The target is the type II toxin-antitoxin system HicB family antitoxin from *Photobacterium kishitanii*, and the binder is a nanobody; each chain is numbered sequentially from its first residue shown.

Target: MKYLYPVAIELGDEKTAYGVCFPDLDGCFTAGDTYDEALINAPDAIDMYLEDLADNGKTPPIPTKIEAHINDPEYVVFLWSIIEIDVSPYMGGQ

Starting nanobody: QVQLQESGGGLVQAGGSLRLSCAASGNISRIAVRGWYRQAPGKEREFVAAIFARVFTKYADSVKGRFTISRDNAKNTVYLQMNSLKPEDTAVYYCASASRKYWGQGTQVTVSS

This is the structural model for those sequences.
Amino acid sequence: MKYLYPVAIELGDEKTAYGVCFPDLDGCFTAGDTYDEALINAPDAIDMYLEDLADNGKTPPIPTKIEAHINDPEYVVFLWSIIEIDVSPYMGGQ
Amino acid sequence: QVQLQESGGGLVQAGGSLRLSCAASGNISRIAVRGWYRQAPGKEREFVAAIFARVFTKYADSVKGRFTISRDNAKNTVYLQMNSLKPEDTAVYYCASASRKYWGQGTQVTVSS
């Protein structure tokens, strides 16, 4: 089973990191020194978050659509992407 | 390597305010994204607030409108202003990097009724 999570990336520069936020994953963040590194780091951050939820008996949040967030003033300075995650390891707590 | 040091915790009455600080030291040029998490006894650690390198901030629903995260880049310090405190805000508050690789030791906040 695969979920498609929207990911928001705040652009950095040569002195600041590119911050990564996931609207559907409260408290899940990562970063990279470049845009590409931020995207490369994003799947691992999601997997760690979902593993922690599973360890506490919780299932992966159902993703929202990226269209729900593109015009949200909270995210106005972000670039958006979508990350596919195989959530099968986290679905059955039994 | 990065070191994070929380301070500003303490005992406060309900309705009161506290300001937590998270000072970063070491190789800190790339750790602009920092978050606050908290853990009450017998409960899971939960997200409180985060601040990104440029402008973005995010809050847990339970603290929106009461807590404000901010930064002083000259001091490499992130702050959490906690207003209108409630007994359910009682916890150890931790500062962490975005990767959650680096954590502070925690600072106790106790809100009495």

Every structure and every outcome below is computed by a structure prediction model, not measured in an assay.

## Ala53Pro

Swapping Ala53, in CDR2, for proline is predicted to be beneficial, and the mutant becomes the running best. Ala53 makes a backbone hydrogen bond to the target's Glu10 and rests on its Thr16. Pro53 gives up that bond but touches both Thr16 and Ala17 of the target. Two neighbors also lose something: Phe47 its contact with the target's Asp26, and the binder's Lys58 its hydrogen bond to Tyr75. The larger nonpolar side chain may suit Ala17, but with so much lost, the contacts only partly explain the gain.

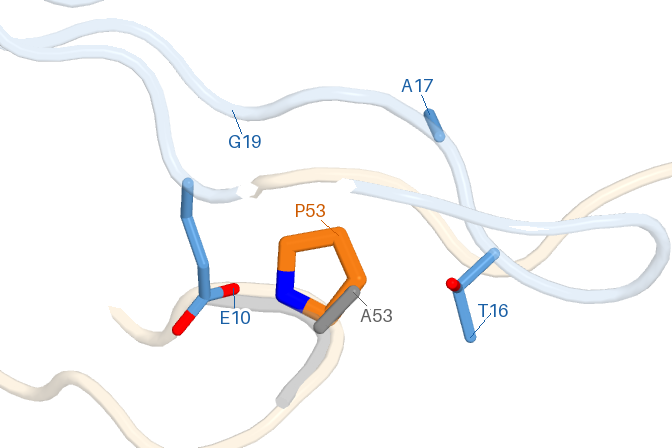
Close-up of Ala53Pro, with the old side chain in gray, the new one in orange and the target's Glu10, Thr16, Ala17 and Gly19 in blue. These views use one predicted model apiece and draw its polar contacts as dashes; the text counts only contacts that most of the models share.

## Phe56Ser + Ala98Glu + Ser99Asn

This mutant, with one swap in CDR2 and two in CDR3, comes out ahead in the prediction and is the new running best. Phe56 lies against the target's Cys21, Tyr75 and Phe78, and its backbone bonds to Glu10. Ser56 keeps the backbone bond, adds a side-chain hydrogen bond to Glu10 and still touches Phe78. Glu98 covers the same target residues as Ala98, Phe29 and Thr30. Ser99 has only glancing contacts, whereas Asn99 pairs backbone to backbone with Phe29 and hydrogen-bonds to Thr30. Polar side chains probably suit Glu10 and Thr30, though the three swaps arrive together and none can be credited alone.

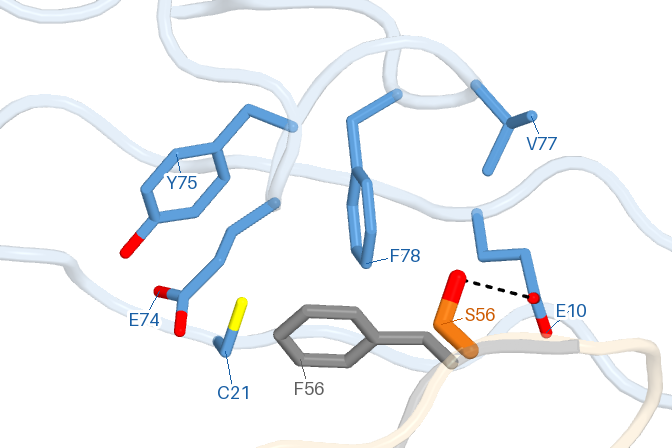
Close-up of Phe56Ser beside the target's Glu10, Cys21, Glu74, Tyr75, Val77 and Phe78.

## Phe52Leu

On its own, this CDR2 swap is predicted to be neutral, so the running best stays as it was. Phe52 spreads over the target's Glu10, Gly19, Val20, Cys21, Phe29 and Phe78. Leu52 lets go of Val20 and Cys21 but holds the other four, while Pro53 gains Gly19 and the binder's Lys58 gains Phe29. A smaller side chain that is still nonpolar seems to serve this greasy patch about as well as an aromatic ring.

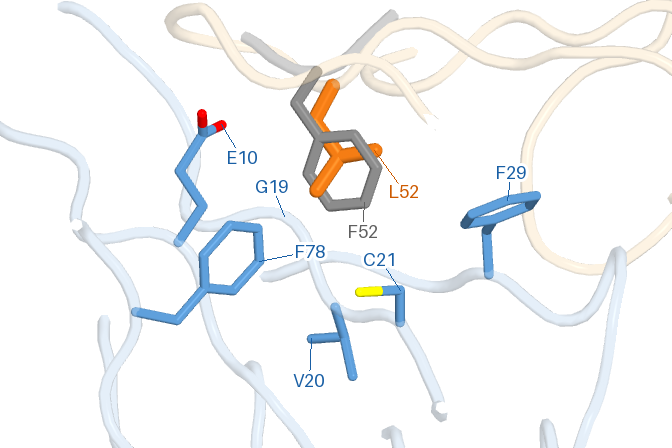
Close-up of Phe52Leu beside the target's Glu10, Gly19, Val20, Cys21, Phe29 and Phe78.

## Pro53Val + Ser56Glu

Predicted affinity falls sharply with these two CDR2 swaps, and the running best is unchanged. Pro53 sits on the target's Ala17; Val53 touches Thr16 instead. Glu56 keeps Ser56's backbone bond to Glu10 but loses the side-chain one, and lies against Glu10, Val77 and Phe78. A new salt bridge from the binder's Arg30 to the target's Asp33 does not make up the difference. Placing one negative charge against another, Glu56 on Glu10, is a likely cause, but the pair is not separated.

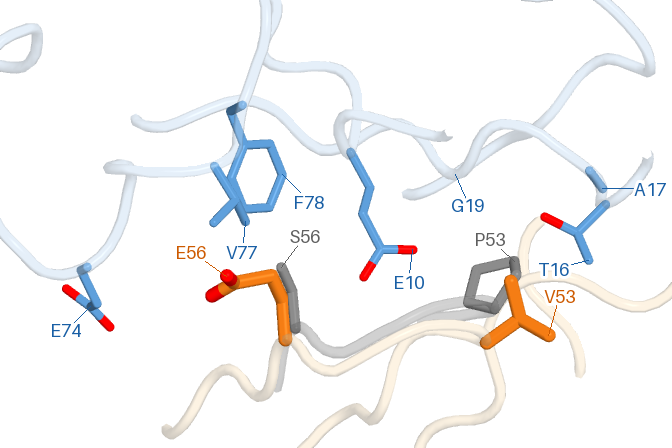
Close-up of Pro53Val and Ser56Glu beside the target's Glu10, Thr16, Ala17, Gly19, Glu74, Val77 and Phe78.

## Val55Lys + Ser56Asn + Glu98Gln

The prediction calls this mutant harmful, and it is not carried forward. Val55, in CDR2, bonds through its backbone to the target's Glu10; Lys55 loses that bond and only grazes the residue. Asn56 keeps both of Ser56's bonds to Glu10 but leaves Phe78. In CDR3, Gln98 still covers Phe29 and Thr30 and adds Ala31. The clearest deficit is at position 55, where lysine's positive charge forms no salt bridge with Glu10, although the three swaps cannot be told apart.

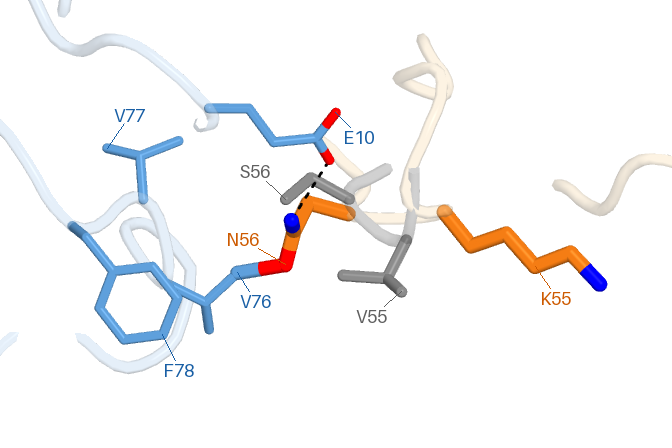
Close-up of Val55Lys and Ser56Asn beside the target's Glu10, Val76, Val77 and Phe78.

## Pro53Tyr + Arg54His

These neighboring CDR2 swaps are predicted to be strongly deleterious, and the running best stands. Tyr53 moves from the target's Ala17 to Thr16. His54 reproduces Arg54's contacts, a backbone bond to Glu10 and packing against Glu10 and Thr16. The damage shows next door: Val55 loses its backbone bond to Glu10, and the binder's Lys58 leaves Phe78 and exchanges its hydrogen bond to the backbone of Glu74 for a salt bridge with that residue. Tyrosine's bulk may disturb the loop, but the contacts cannot divide the blame between the two swaps.

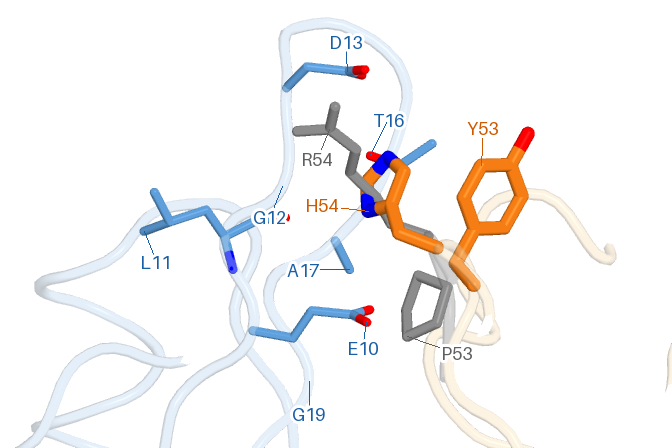
Close-up of Pro53Tyr and Arg54His beside the target's Glu10, Leu11, Gly12, Asp13, Thr16, Ala17 and Gly19.

## Ala50Gln + Pro53Gln + Arg54Thr

With all three swaps in CDR2, this mutant falls far behind in the prediction and is set aside. In the running best, Ala50 touches the target's Phe29, Pro53 touches Ala17, and Arg54 bonds through its backbone to Glu10 while lying on Glu10 and Thr16. The model cannot place the mutant reliably, so there are no new contacts to compare. Larger, polar Gln50 may sit poorly against aromatic Phe29, but that is only one of three candidates.

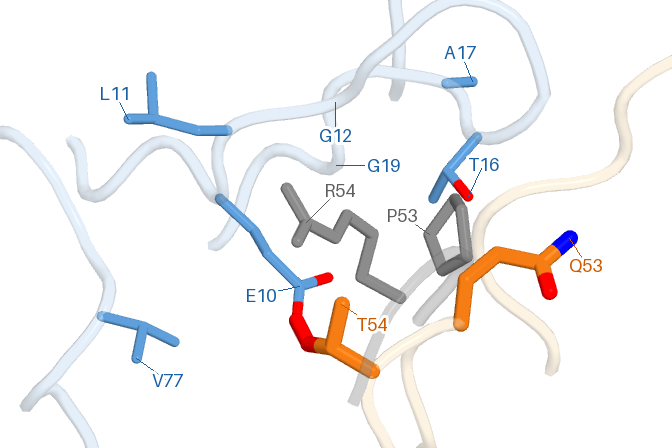
Close-up of Pro53Gln and Arg54Thr beside the target's Glu10, Leu11, Gly12, Thr16, Ala17, Gly19 and Val77.

## Glu98Leu

Tested alone, this CDR3 swap is predicted to be harmful, and Glu98 stays. Glu98 rests on the target's Phe29 and Thr30, while Leu98 merely brushes Phe29 and leaves Thr30 uncovered. Leucine lacks glutamate's charge and polarity, which may matter beside Thr30. Since nothing else changes, the predicted loss belongs to this position.

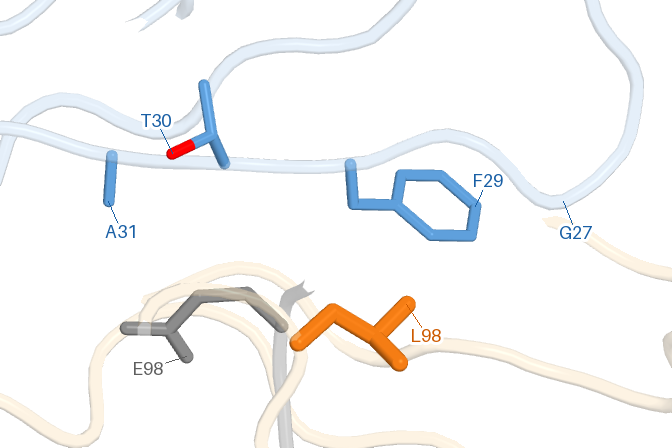
Close-up of Glu98Leu beside the target's Gly27, Phe29, Thr30 and Ala31.

## Phe52Lys + Pro53Asn + Arg100Phe

Predicted affinity drops a long way here, and the running best is kept. Before the swaps, Phe52 covers a broad, mostly nonpolar patch of the target from Glu10 to Phe78, Pro53 touches Ala17, and Arg100, in CDR3, forms a salt bridge with Asp52. Afterward the model offers no trustworthy placement. The mutant puts a charge where the target is greasy and a greasy ring where it is charged, a plausible reason for the fall, though no single swap is isolated.

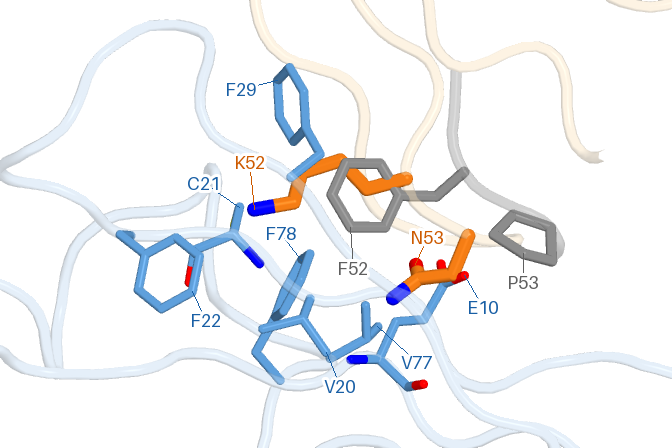
Close-up of Phe52Lys and Pro53Asn, laid onto the earlier design's pose, beside the target's Glu10, Val20, Cys21, Phe22, Phe29, Val77 and Phe78.

## Phe52Leu + Arg54Ala

This CDR2 pair is predicted to be helpful, and the mutant takes over as the running best. Leu52 rests on the target's Gly19, Phe29 and Phe78. Arg54 gives up its backbone bond to Glu10 and its contact with Thr16, leaving Ala54 against Glu10 alone. In return, Pro53 reaches Gly19, Tyr37 touches Gly27, and Glu44 packs on the target's Lys58. Because Phe52Leu alone is neutral, the gain points to Arg54Ala or to the pairing; perhaps the smaller side chain eases its neighbors into place.

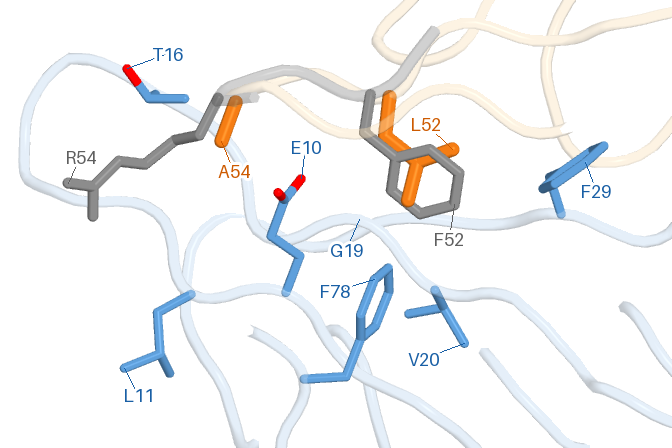
Close-up of Phe52Leu and Arg54Ala beside the target's Glu10, Leu11, Thr16, Gly19, Val20, Phe29 and Phe78.

## Val55Leu + Lys58Gly

The prediction puts this mutant behind, so both CDR2 residues stay as they were. Leu55 retains the backbone bond to the target's Glu10. The binder's Lys58 lies on Phe29, Tyr75 and Phe78 and hydrogen-bonds to the backbone of Glu74; Gly58 holds nothing steadily. Ala54 does gain a backbone bond to Glu10, without rescuing the mutant. Glycine has no side chain to replace those contacts, which makes Lys58Gly the likelier culprit, though not a proven one.

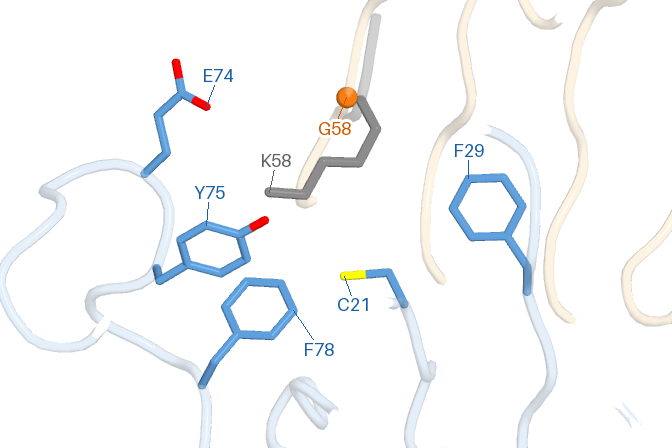
Close-up of Lys58Gly beside the target's Cys21, Phe29, Glu74, Tyr75 and Phe78.

## Leu52Gln + Ser56Met + Arg100Asn

Together these swaps are predicted to be severely harmful, and none is kept. Gln52 stays on the target's Gly19 and bonds to the backbone of Val20, but loses Phe29 and Phe78. Met56 keeps the backbone bond to Glu10, drops the side-chain bond and spreads over Glu10, Cys21, Tyr75 and Val77. In CDR3, Arg100 packs on Tyr49 and forms a salt bridge with Asp52; Asn100 has no steady contact. Neutral asparagine cannot replace that charge pairing, which probably contributes to a loss shared among three swaps.

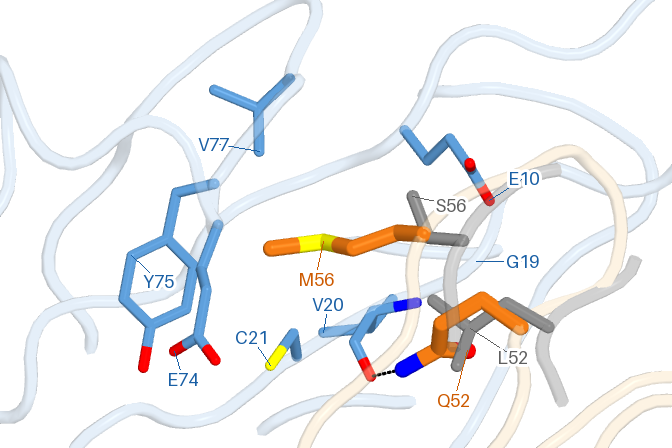
Close-up of Leu52Gln and Ser56Met beside the target's Glu10, Gly19, Val20, Cys21, Glu74, Tyr75 and Val77.

## Val33Leu + Ala50Asn

Predicted affinity falls steeply for this mutant, one swap in CDR1 and one in CDR2, and the running best remains. Both new residues still touch the target's Phe29, as Val33 and Ala50 do. Around them, however, Glu98 loses Phe29, Glu44 loses the target's Lys58, and Leu52 exchanges Gly19 for Glu10. Two larger side chains may crowd the space around Phe29, yet the contacts hardly account for so large a drop.

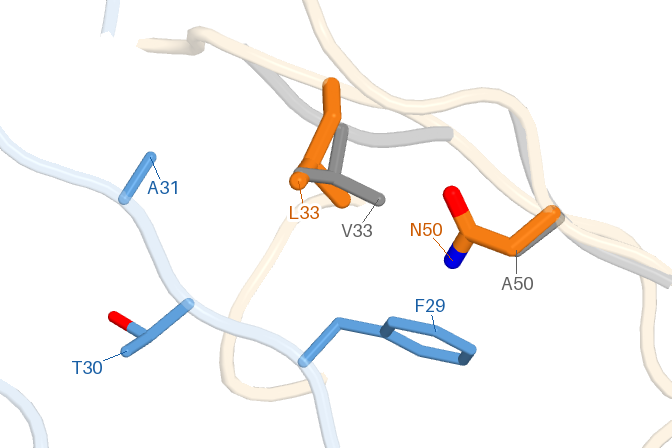
Close-up of Val33Leu and Ala50Asn beside the target's Phe29, Thr30 and Ala31.

## Val55Ile + Glu98Arg + Asn99His

This mutant comes out far behind in the prediction and is not adopted. Ile55 preserves the backbone bond to the target's Glu10, so the visible losses lie in CDR3. Arg98 has no steady contact where Glu98 covers Phe29 and Thr30. His99 touches Thr30, Ala45 and Met48 but loses both of Asn99's hydrogen bonds, to Phe29 and Thr30. Reversing the charge at 98 may be part of the problem, but the swaps are not separated.

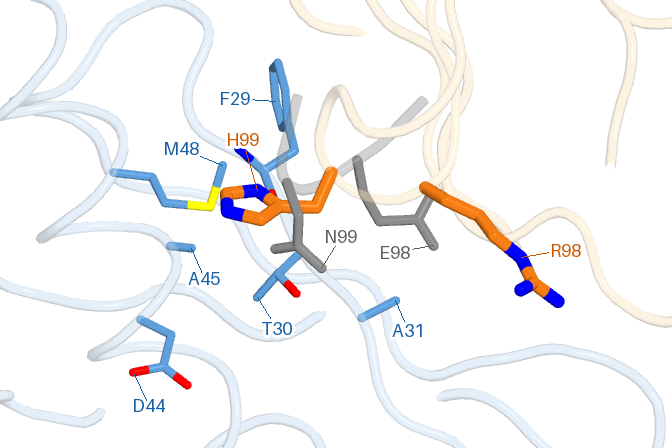
Close-up of Glu98Arg and Asn99His beside the target's Phe29, Thr30, Ala31, Asp44, Ala45 and Met48.

## Ala50Met + Glu98Tyr

A large predicted loss follows from this pair, and the running best holds. Met50 keeps the target's Phe29 and adds Cys21, while Tyr98 only skims Phe29 and Thr30, which Glu98 covers properly. Phe47 and Leu52 both lose Phe29. Methionine's extra bulk may push these neighbors aside, so one new contact could cost several old ones; Tyr98 may share the blame.

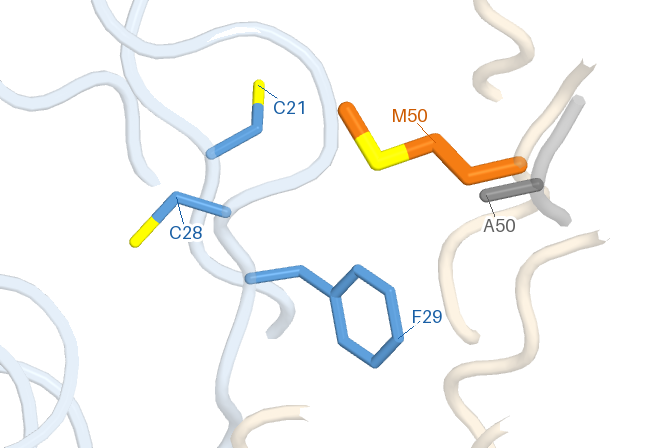
Close-up of Ala50Met beside the target's Cys21, Cys28 and Phe29.

## Ala50Gln + Pro53Leu + Ser56Lys

These three CDR2 swaps are predicted to be highly deleterious, and the running best is retained. It has Ala50 on the target's Phe29, Pro53 on Ala17 and Gly19, and Ser56 bonded to Glu10 through both backbone and side chain while touching Phe78. The mutant has no dependable modelled placement, so its contacts cannot explain the result. All three side chains grow, which may be too much for a close-fitting loop.

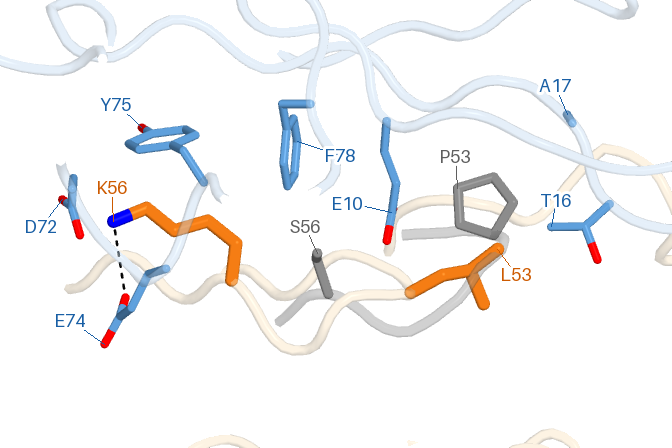
Close-up of Pro53Leu and Ser56Lys beside the target's Glu10, Thr16, Ala17, Asp72, Glu74, Tyr75 and Phe78.

## What this target wants from a binder

The overall best is the Phe52Leu + Arg54Ala mutant, which also carries Ala53Pro, Phe56Ser, Ala98Glu and Ser99Asn, and is predicted to be far ahead of the start.

Final nanobody: QVQLQESGGGLVQAGGSLRLSCAASGNISRIAVRGWYRQAPGKEREFVAAILPAVSTKYADSVKGRFTISRDNAKNTVYLQMNSLKPEDTAVYYCASENRKYWGQGTQVTVSS

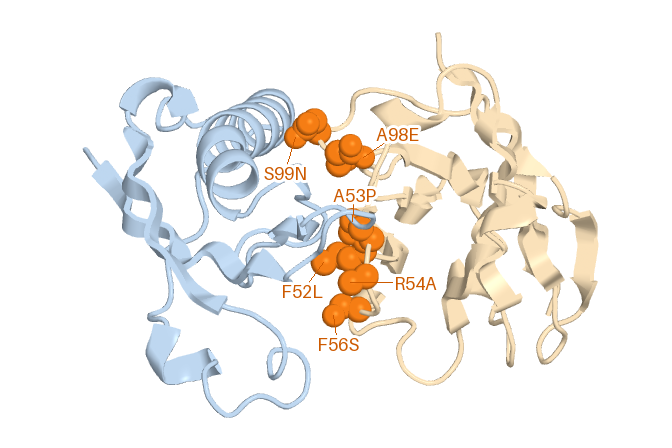
The whole final complex, with the target in pale blue, the binder in pale orange and the side chains that differ from the start as orange spheres.

The predictions favor a compact CDR2 against the target's Glu10, Gly19, Phe29 and Phe78. Position 50 favors small alanine; every larger residue tried there belongs to a losing combination. Position 52 favors a nonpolar side chain, leucine or phenylalanine, while lysine and glutamine appear only in mutants that fall. Proline is the best choice seen at 53 and, less certainly, alanine at 54. Position 55 should keep its backbone bond to Glu10, though keeping it does not guarantee success. Serine suits 56, where it bonds to Glu10; glutamate, lysine, asparagine and methionine all appear in losing mutants. Lysine at 58 is worth keeping for its reach to Glu74, Tyr75 and Phe78.

In CDR3, position 98 favors glutamate, and the single swap to leucine is the clearest evidence. Asparagine at 99 bonds to Phe29 and Thr30, and a positive arginine at 100 pairs with Asp52. What to avoid is bulk near Phe29, charge on the greasy patch, a negative side chain against Glu10 and the loss of Arg100's charge. Most of these warnings come from swaps made together, so they remain inferences rather than settled rules.